Substitutions in a nanobody against a bacterial HIT family protein

Target sequence: MNDFYCEQVIPGKVKVEIIFETDEVMAFYHTDPFWEKHVVIISKAHIDSLSSYPNTAKLNFDFFEAIRLVTKMFEENYGGCRISSNIGSYQSSKHLHWYVHYGARLRAENGERIKM

Starting nanobody: QVQLQESGGGLVQAGGSLRLSCAASGGTFSINSVGWFRQAPGKEREFVAASNWRFDFTYYADSVRGRFTISRDNAKNTVYLEMNSLKPEDTAVYYCAAREGSSFRVTRPSSYDFWGQGTQVTVSS

A model of the two together, with the target as the first chain:
Amino acid sequence: MNDFYCEQVIPGKVKVEIIFETDEVMAFYHTDPFWEKHVVIISKAHIDSLSSYPNTAKLNFDFFEAIRLVTKMFEENYGGCRISSNIGSYQSSKHLHWYVHYGARLRAENGERIKM
Amino acid sequence: QVQLQESGGGLVQAGGSLRLSCAASGGTFSINSVGWFRQAPGKEREFVAASNWRFDFTYYADSVRGRFTISRDNAKNTVYLEMNSLKPEDTAVYYCAAREGSSFRVTRPSSYDFWGQGTQVTVSS
Repeated sequence: MNDFYCEQVIPGKVKVEIIFETDEVMAFYHTDPFWEKHVVIISKAHIDSLSSYPNTAKLNFDFFEAIRLVTKMFEENYGGCRISSNIGSYQSSKHLHWYVHYGARLRAENGERIKM
Repeated sequence: QVQLQESGGGLVQAGGSLRLSCAASGGTFSINSVGWFRQAPGKEREFVAASNWRFDFTYYADSVRGRFTISRDNAKNTVYLEMNSLKPEDTAVYYCAAREGSSFRVTRPSSYDFWGQGTQVTVSS
């Protein structure tokens, strides 16, 4: 199973700048951002995507608090944001995440950097 | 430097209530980010509750959710922990802690920069 978050980020093998963390979720700046401002919010447990989401009260609360915090931060700092979650064939890593992002796209859909 | 002082601890019977206060002085409570932790004898310091009022965020440990409430009075530069339906397992020294900076690792004591001296809460059965 290809899960960069479980294998590298959560154990601390890759250093990330953490914004918010509880026992259930973690929010941090993307290390190779797709947009000028790009935050990732992940479950700490392995969950493939939103389509297999285990509707538990603690995870629900922690995810939406992280989303509220990060989106409020983006609105204050940049004036707004978009939020997305990749599912299935759109995922390069099979791990539930939310992207919160603002600004120009820096990487094409295939991951290659977009020329300026 | 910010200094924090807890008060309001004491002895209470199970099922009772207490309100703890955390008064800030010697700087600004400007980071708007305060956590409550507790430590029972022979145990590690554990997370109880935290709030960031700039971002309207509040988070509670599962063991206290629905029984404890964190709040603040901006005019008095004071944070409160209202504790209801107290149980003997809530017996501990309670600490308030404050964080400066942009990251907020809610449950980690190492994420907090300033700490009070603690106030004892004892819940008798």

The site spans a strand and its flanking loops (target I18 to D23) and a helical face (target K58 to M73, with E76 just beyond). At the start, the nanobody's CDR2 lies mainly against the helix and CDR3 runs along the strand. Numbering is sequential along each chain, with no antibody scheme. Every structure and outcome here is computed, and none has been measured. Each round modifies the parent sequence, meaning the best design so far.

Round 1 makes F57→P and Y59→A in CDR2, and the pair is predicted to weaken binding. In the parent, F57 rests on target F20 and E65, while Y59 lies against target T22, F61 and D62 and hydrogen-bonds to that aspartate. The variant cannot be placed reliably, so its contacts are unknown. Losing both rings probably strips away much of the packing, though the blame cannot be divided.

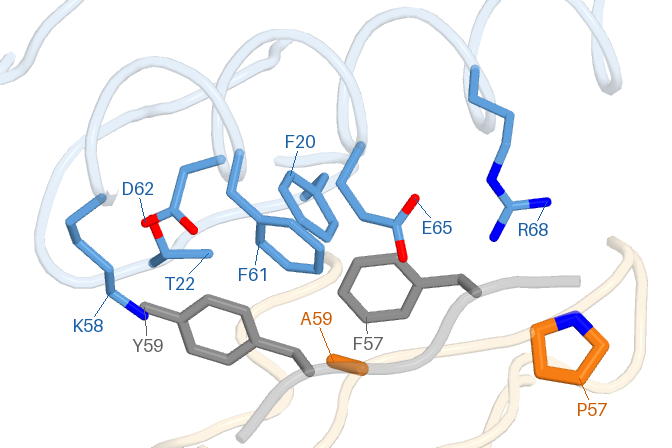
F57→P and Y59→A near target F20, F61, D62 and E65, with old side chains in gray, new ones in orange and target residues in blue. Throughout, dashed lines are the polar contacts of just the one model drawn; the text goes by what most predictions agree on, which may be fewer bonds.

Round 2 tries D56→Y, and predicted affinity falls. D56 in CDR2 has a backbone hydrogen bond to target R68, and the tyrosine variant has no dependable pose. With target R68 and K72 nearby, a small acid plausibly suits this spot better than a bulky neutral ring.

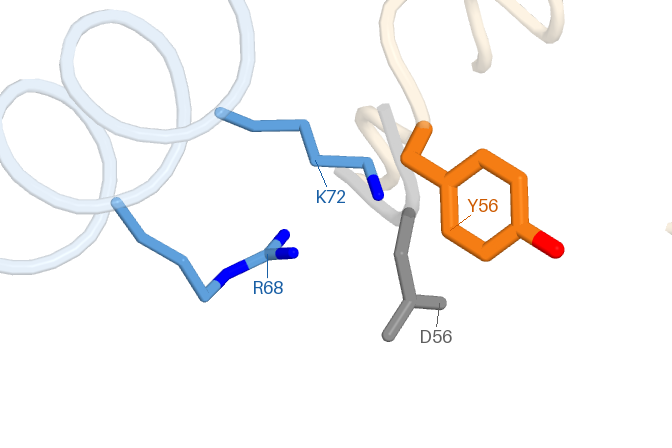
D56→Y beside target R68 and K72.

Round 3 combines F55→K in CDR2 with T107→L in CDR3, giving a design less likely to bind, by the model. F55 sits on target L69, K72 and M73, whereas T107 only grazes target E21 and D23. No clear pose emerges. A lysine on a greasy patch next to another lysine is the likelier culprit, but it is not tested alone.

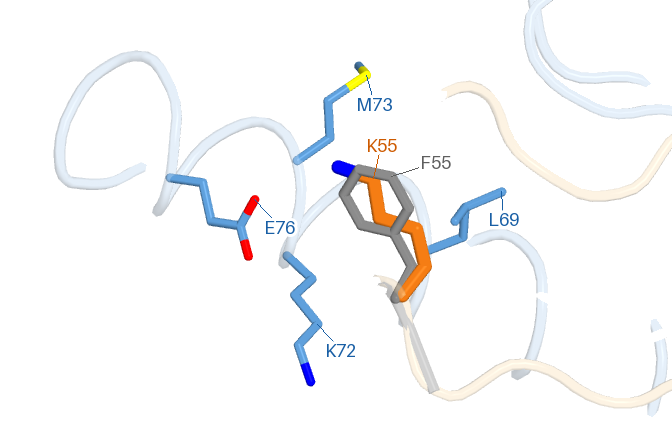
F55→K, overlaid on the parent's pose, with target L69, K72, M73 and E76.

Round 4, R54→L, is predicted to be harmful. The CDR2 arginine forms a salt bridge with target E76, which leucine cannot do, and the model no longer settles on a complex. The charge pair appears to matter in this parent.

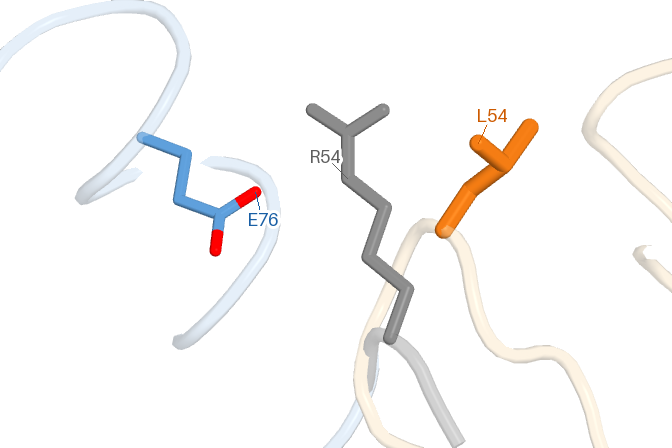
R54→L and target E76.

In round 5, F55→S and Y59→Q together lower predicted affinity. Small or flexible polar side chains replace the rings that cover target L69 and M73 at one end of CDR2 and target T22 and F61 at the other. The resulting pose is uncertain, and lost nonpolar contact at either end could be responsible.

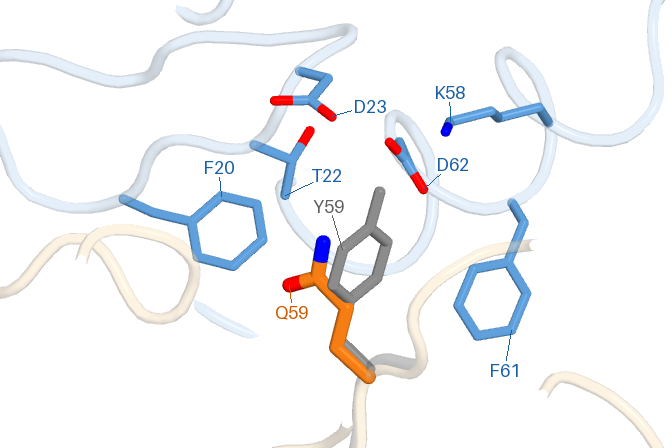
Y59→Q, overlaid on the parent's pose, with target T22, F61 and D62.

Round 6 pairs D56→Y with T58→N and is predicted to weaken binding. T58 in CDR2 only brushes target F61 and E65, and again there is no trustworthy pose. Since the tyrosine is unfavorable by itself, all we learn is that asparagine does not rescue it.

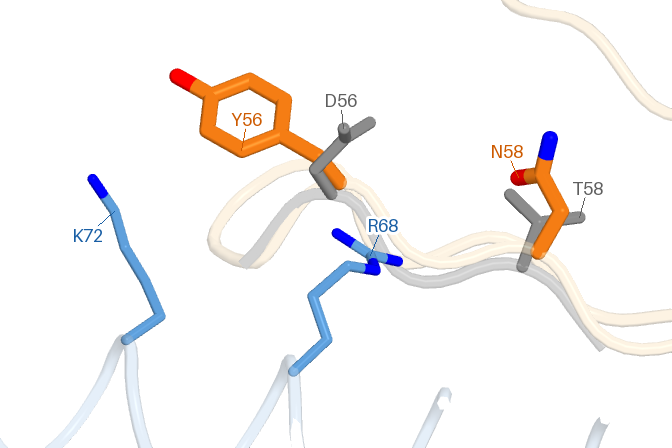
D56→Y and T58→N, with target R68 and K72.

Round 7 brings F55→N and S102→L, which are predicted to be harmful together. S102 in CDR3 has no lasting contact with the target, so suspicion falls on trading the ring over target L69 and M73 for a short amide. That remains an inference, as the variant's placement is unresolved.

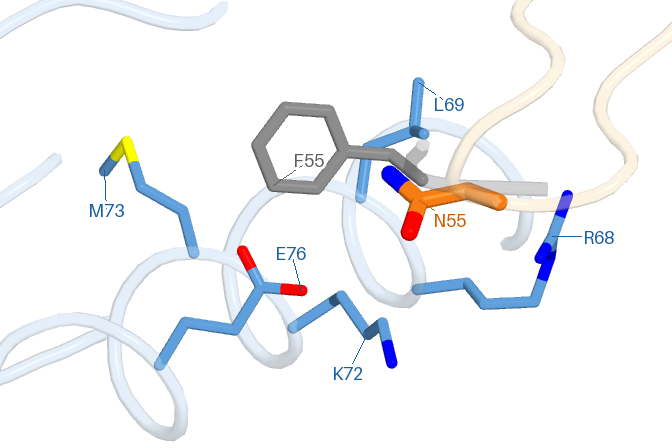
F55→N near target L69, K72 and M73.

With Y59→F and F104→Q in round 8, the nanobody is less likely to bind, by the model. Phenylalanine keeps the ring at 59 but lacks the hydroxyl for hydrogen bonding to target D62. F104 in CDR3 pairs with target I19 backbone to backbone, which glutamine could in principle preserve. With no reliable pose, the two effects stay entangled.

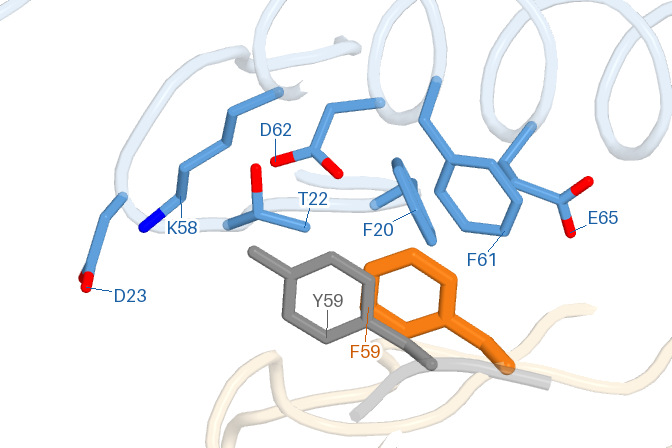
Y59→F among target F20, T22, F61 and D62.

Round 9 tests F104→V alone, and it is predicted to be harmless, with no real gain either. Valine packs against target L69, and the backbone bond to target I19 goes. The bond from binder D56 to target R68 and the salt bridge from binder R105 to target E21 also disappear. The contacts do not explain the tie, but a ring at 104 seems dispensable here. The parent stays.

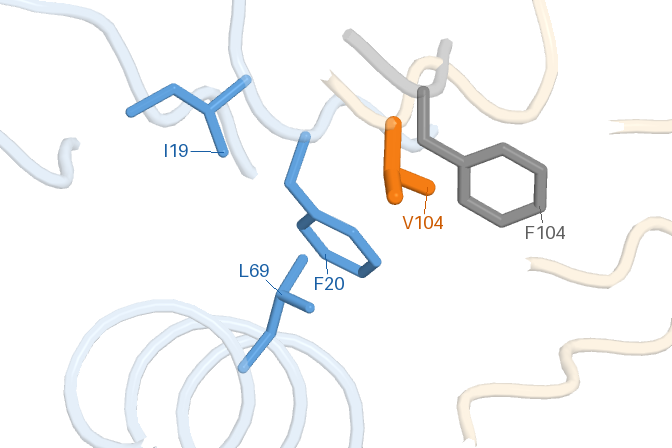
F104→V with target I19, F20 and L69.

Round 10 makes S103→Y and F104→L in CDR3, and predicted affinity falls. S103 lightly touches target I18 and I19, next to the backbone pairing made by F104. The model cannot position this variant with confidence. Given that valine is tolerated at 104, crowding by the tyrosine is plausible, although leucine may share responsibility.

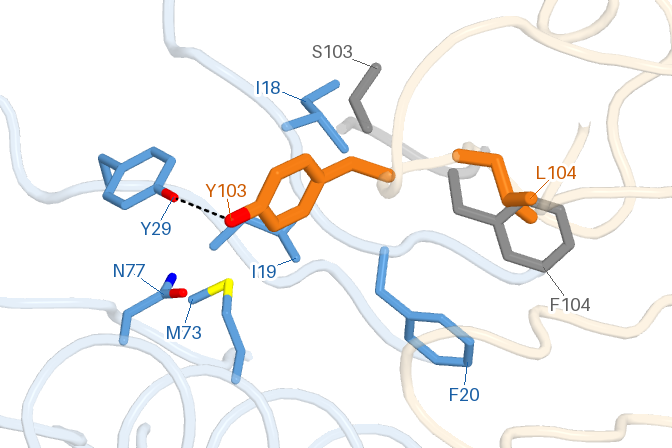
S103→Y and F104→L near target I18, I19 and F20.

Round 11, F57→W, is predicted to weaken binding. The phenylalanine fits against target F20 and E65, and the tryptophan version has no well-defined pose. Both residues are aromatic, so the space between strand and helix may simply be unsuited to the larger ring.

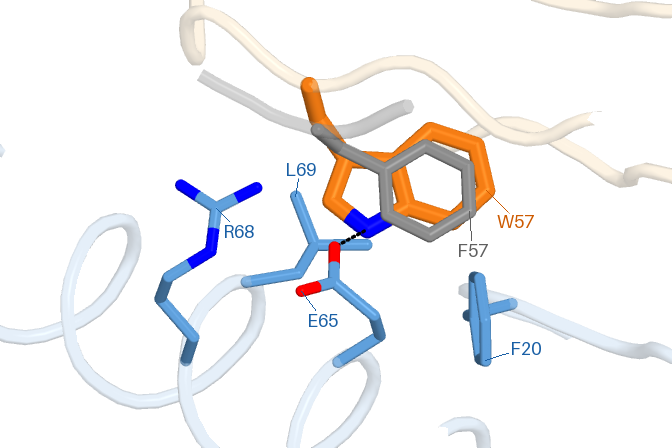
F57→W among target F20, E65, R68 and L69.

Round 12 tries F55→Y, and predicted affinity rises. The contacts shift from target L69, K72 and M73 to K72, M73 and E76, with a new backbone hydrogen bond to K72. Binder R108 also settles against target E21. Unlike lysine, serine or asparagine, tyrosine keeps the ring, and its polar tip may suit the charged rim of this patch. It joins the parent sequence.

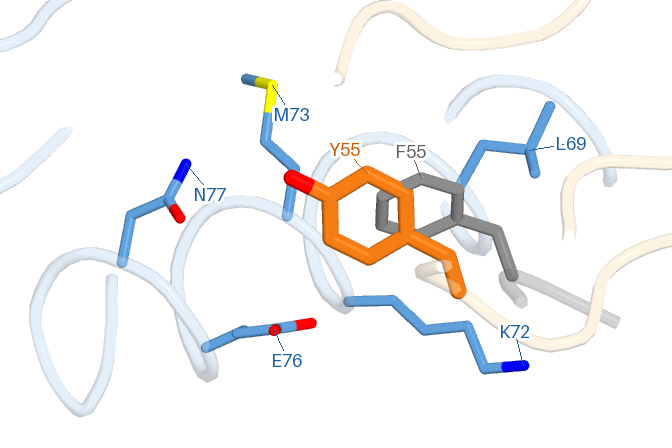
F55→Y with target L69, K72, M73 and E76.

Round 13 introduces V106→P and S111→A in CDR3, and the pair is predicted to strengthen binding greatly. Proline rests on target F20 just as valine does, and neither residue at 111 holds a contact. Elsewhere, binder Y55 reaches target I19, binder D56 forms a salt bridge with target K72, and binder S103 packs on target I18. Lost are the contacts of Y55 with target E76 and R108 with target E21, plus the salt bridge from framework D62 to target K58. Proline may stiffen the loop in a useful shape, but neither substitution is isolated. Both carry forward.

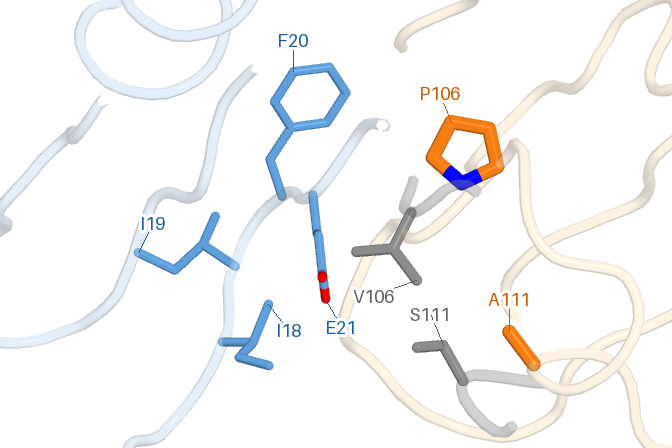
V106→P and S111→A, with target I18, I19, F20 and E21.

Round 14 makes D56→H and P106→Y, and predicted affinity falls sharply. The parent's D56 holds target K72 through a salt bridge and a backbone hydrogen bond, while P106 sits on target F20. Histidine removes the negative charge, and tyrosine adds bulk where compact residues have fitted. Either could explain why no convincing pose remains.

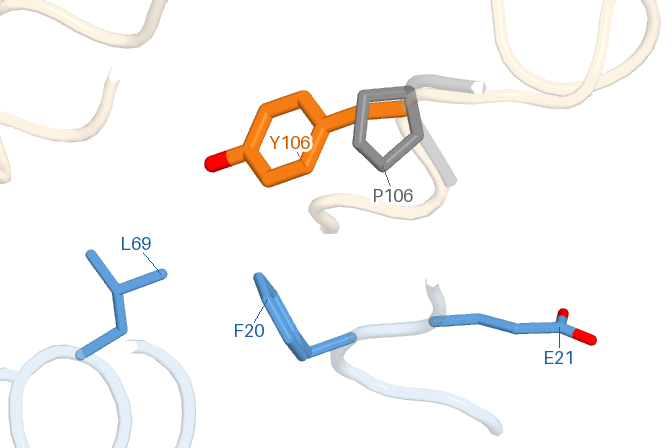
P106→Y near target F20, E21 and L69.

Round 15, N52→S with W53→L in CDR2, is predicted to be helpful. Neither position keeps a contact with the target before or after, so the interface offers no direct explanation. The smaller side chains might let the loop sit more comfortably. Both enter the parent sequence.

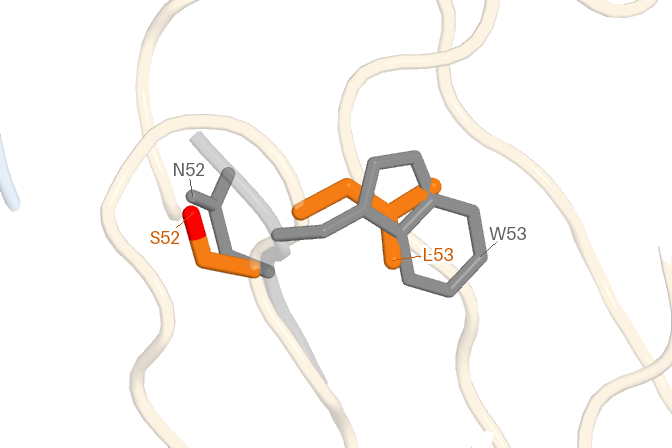
N52→S and W53→L, with no target residue close enough to draw.

After Y55→T and S103→D in round 16, the design is far less likely to bind, by the model. Tyrosine covers target I19, L69 and M73, whereas threonine only skims L69 and K72. D103 keeps the contact with target I18 and adds I19, putting a charge beside nonpolar side chains. Binder D56 loses its salt bridge to target K72, and binder R108 switches its own from target D23 to E21. The damage fits the earlier losses of the ring at 55, though the aspartate may contribute.

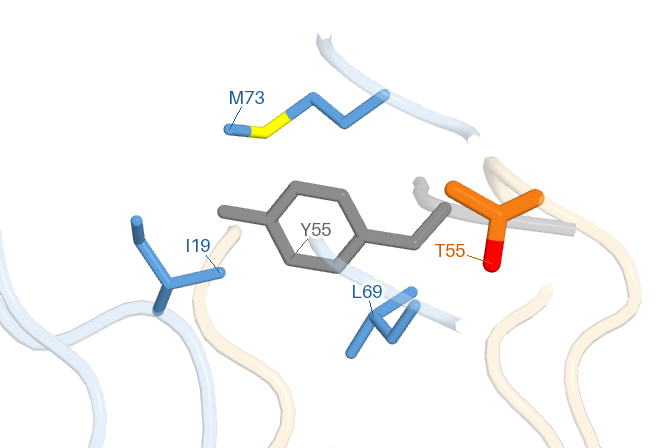
Y55→T with target I19, L69 and M73.

The best design is therefore the one from round 15, carrying N52→S, W53→L, F55→Y, V106→P and S111→A. It has a confidently modelled interface and is predicted to bind far better than the start.

Final nanobody: QVQLQESGGGLVQAGGSLRLSCAASGGTFSINSVGWFRQAPGKEREFVAASSLRYDFTYYADSVRGRFTISRDNAKNTVYLEMNSLKPEDTAVYYCAAREGSSFRPTRPSAYDFWGQGTQVTVSS

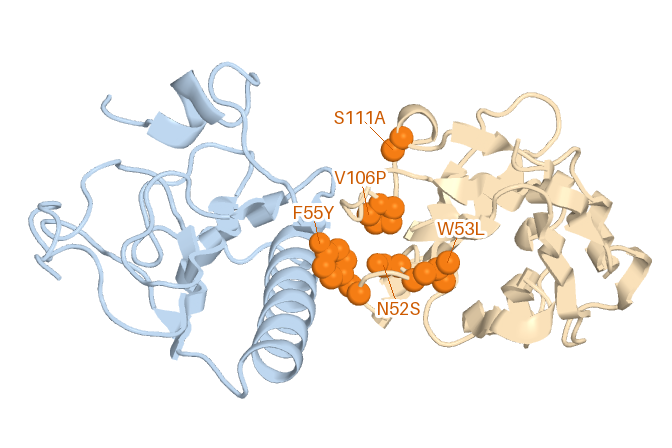
The whole final complex, with the target pale blue, the nanobody pale orange and side chains that differ from the start as orange spheres.

Against this target, the predictions favor a row of aromatic side chains in CDR2. Position 55 prefers tyrosine, over target I19, L69 and M73. Position 57 suits phenylalanine, against target E65, R68 and L69. Y59 covers target F20, T22 and F61 and hydrogen-bonds to target K58 and D62, with framework R65 also resting on target F61. Among the rings, an aspartate at 56 pairs with target K72.

Along the strand, the predictions favor a small residue at 103 beside target I18, backbone pairing from 104 to target I19 and E21, and compact proline at 106 on target F20. Binder R105 and R108 supply positive charge for target E21 and D23, although R108 also lies near the like-charged target K44.

The clearest things to avoid, each predicted to be harmful alone, are tyrosine at 56, tryptophan at 57 and leucine at 54, even though the salt bridge from R54 is absent in the final model. Nonaromatic residues at 55, any replacement of Y59, and tyrosine at 103 or 106 also look unfavorable, but that evidence comes only from paired substitutions.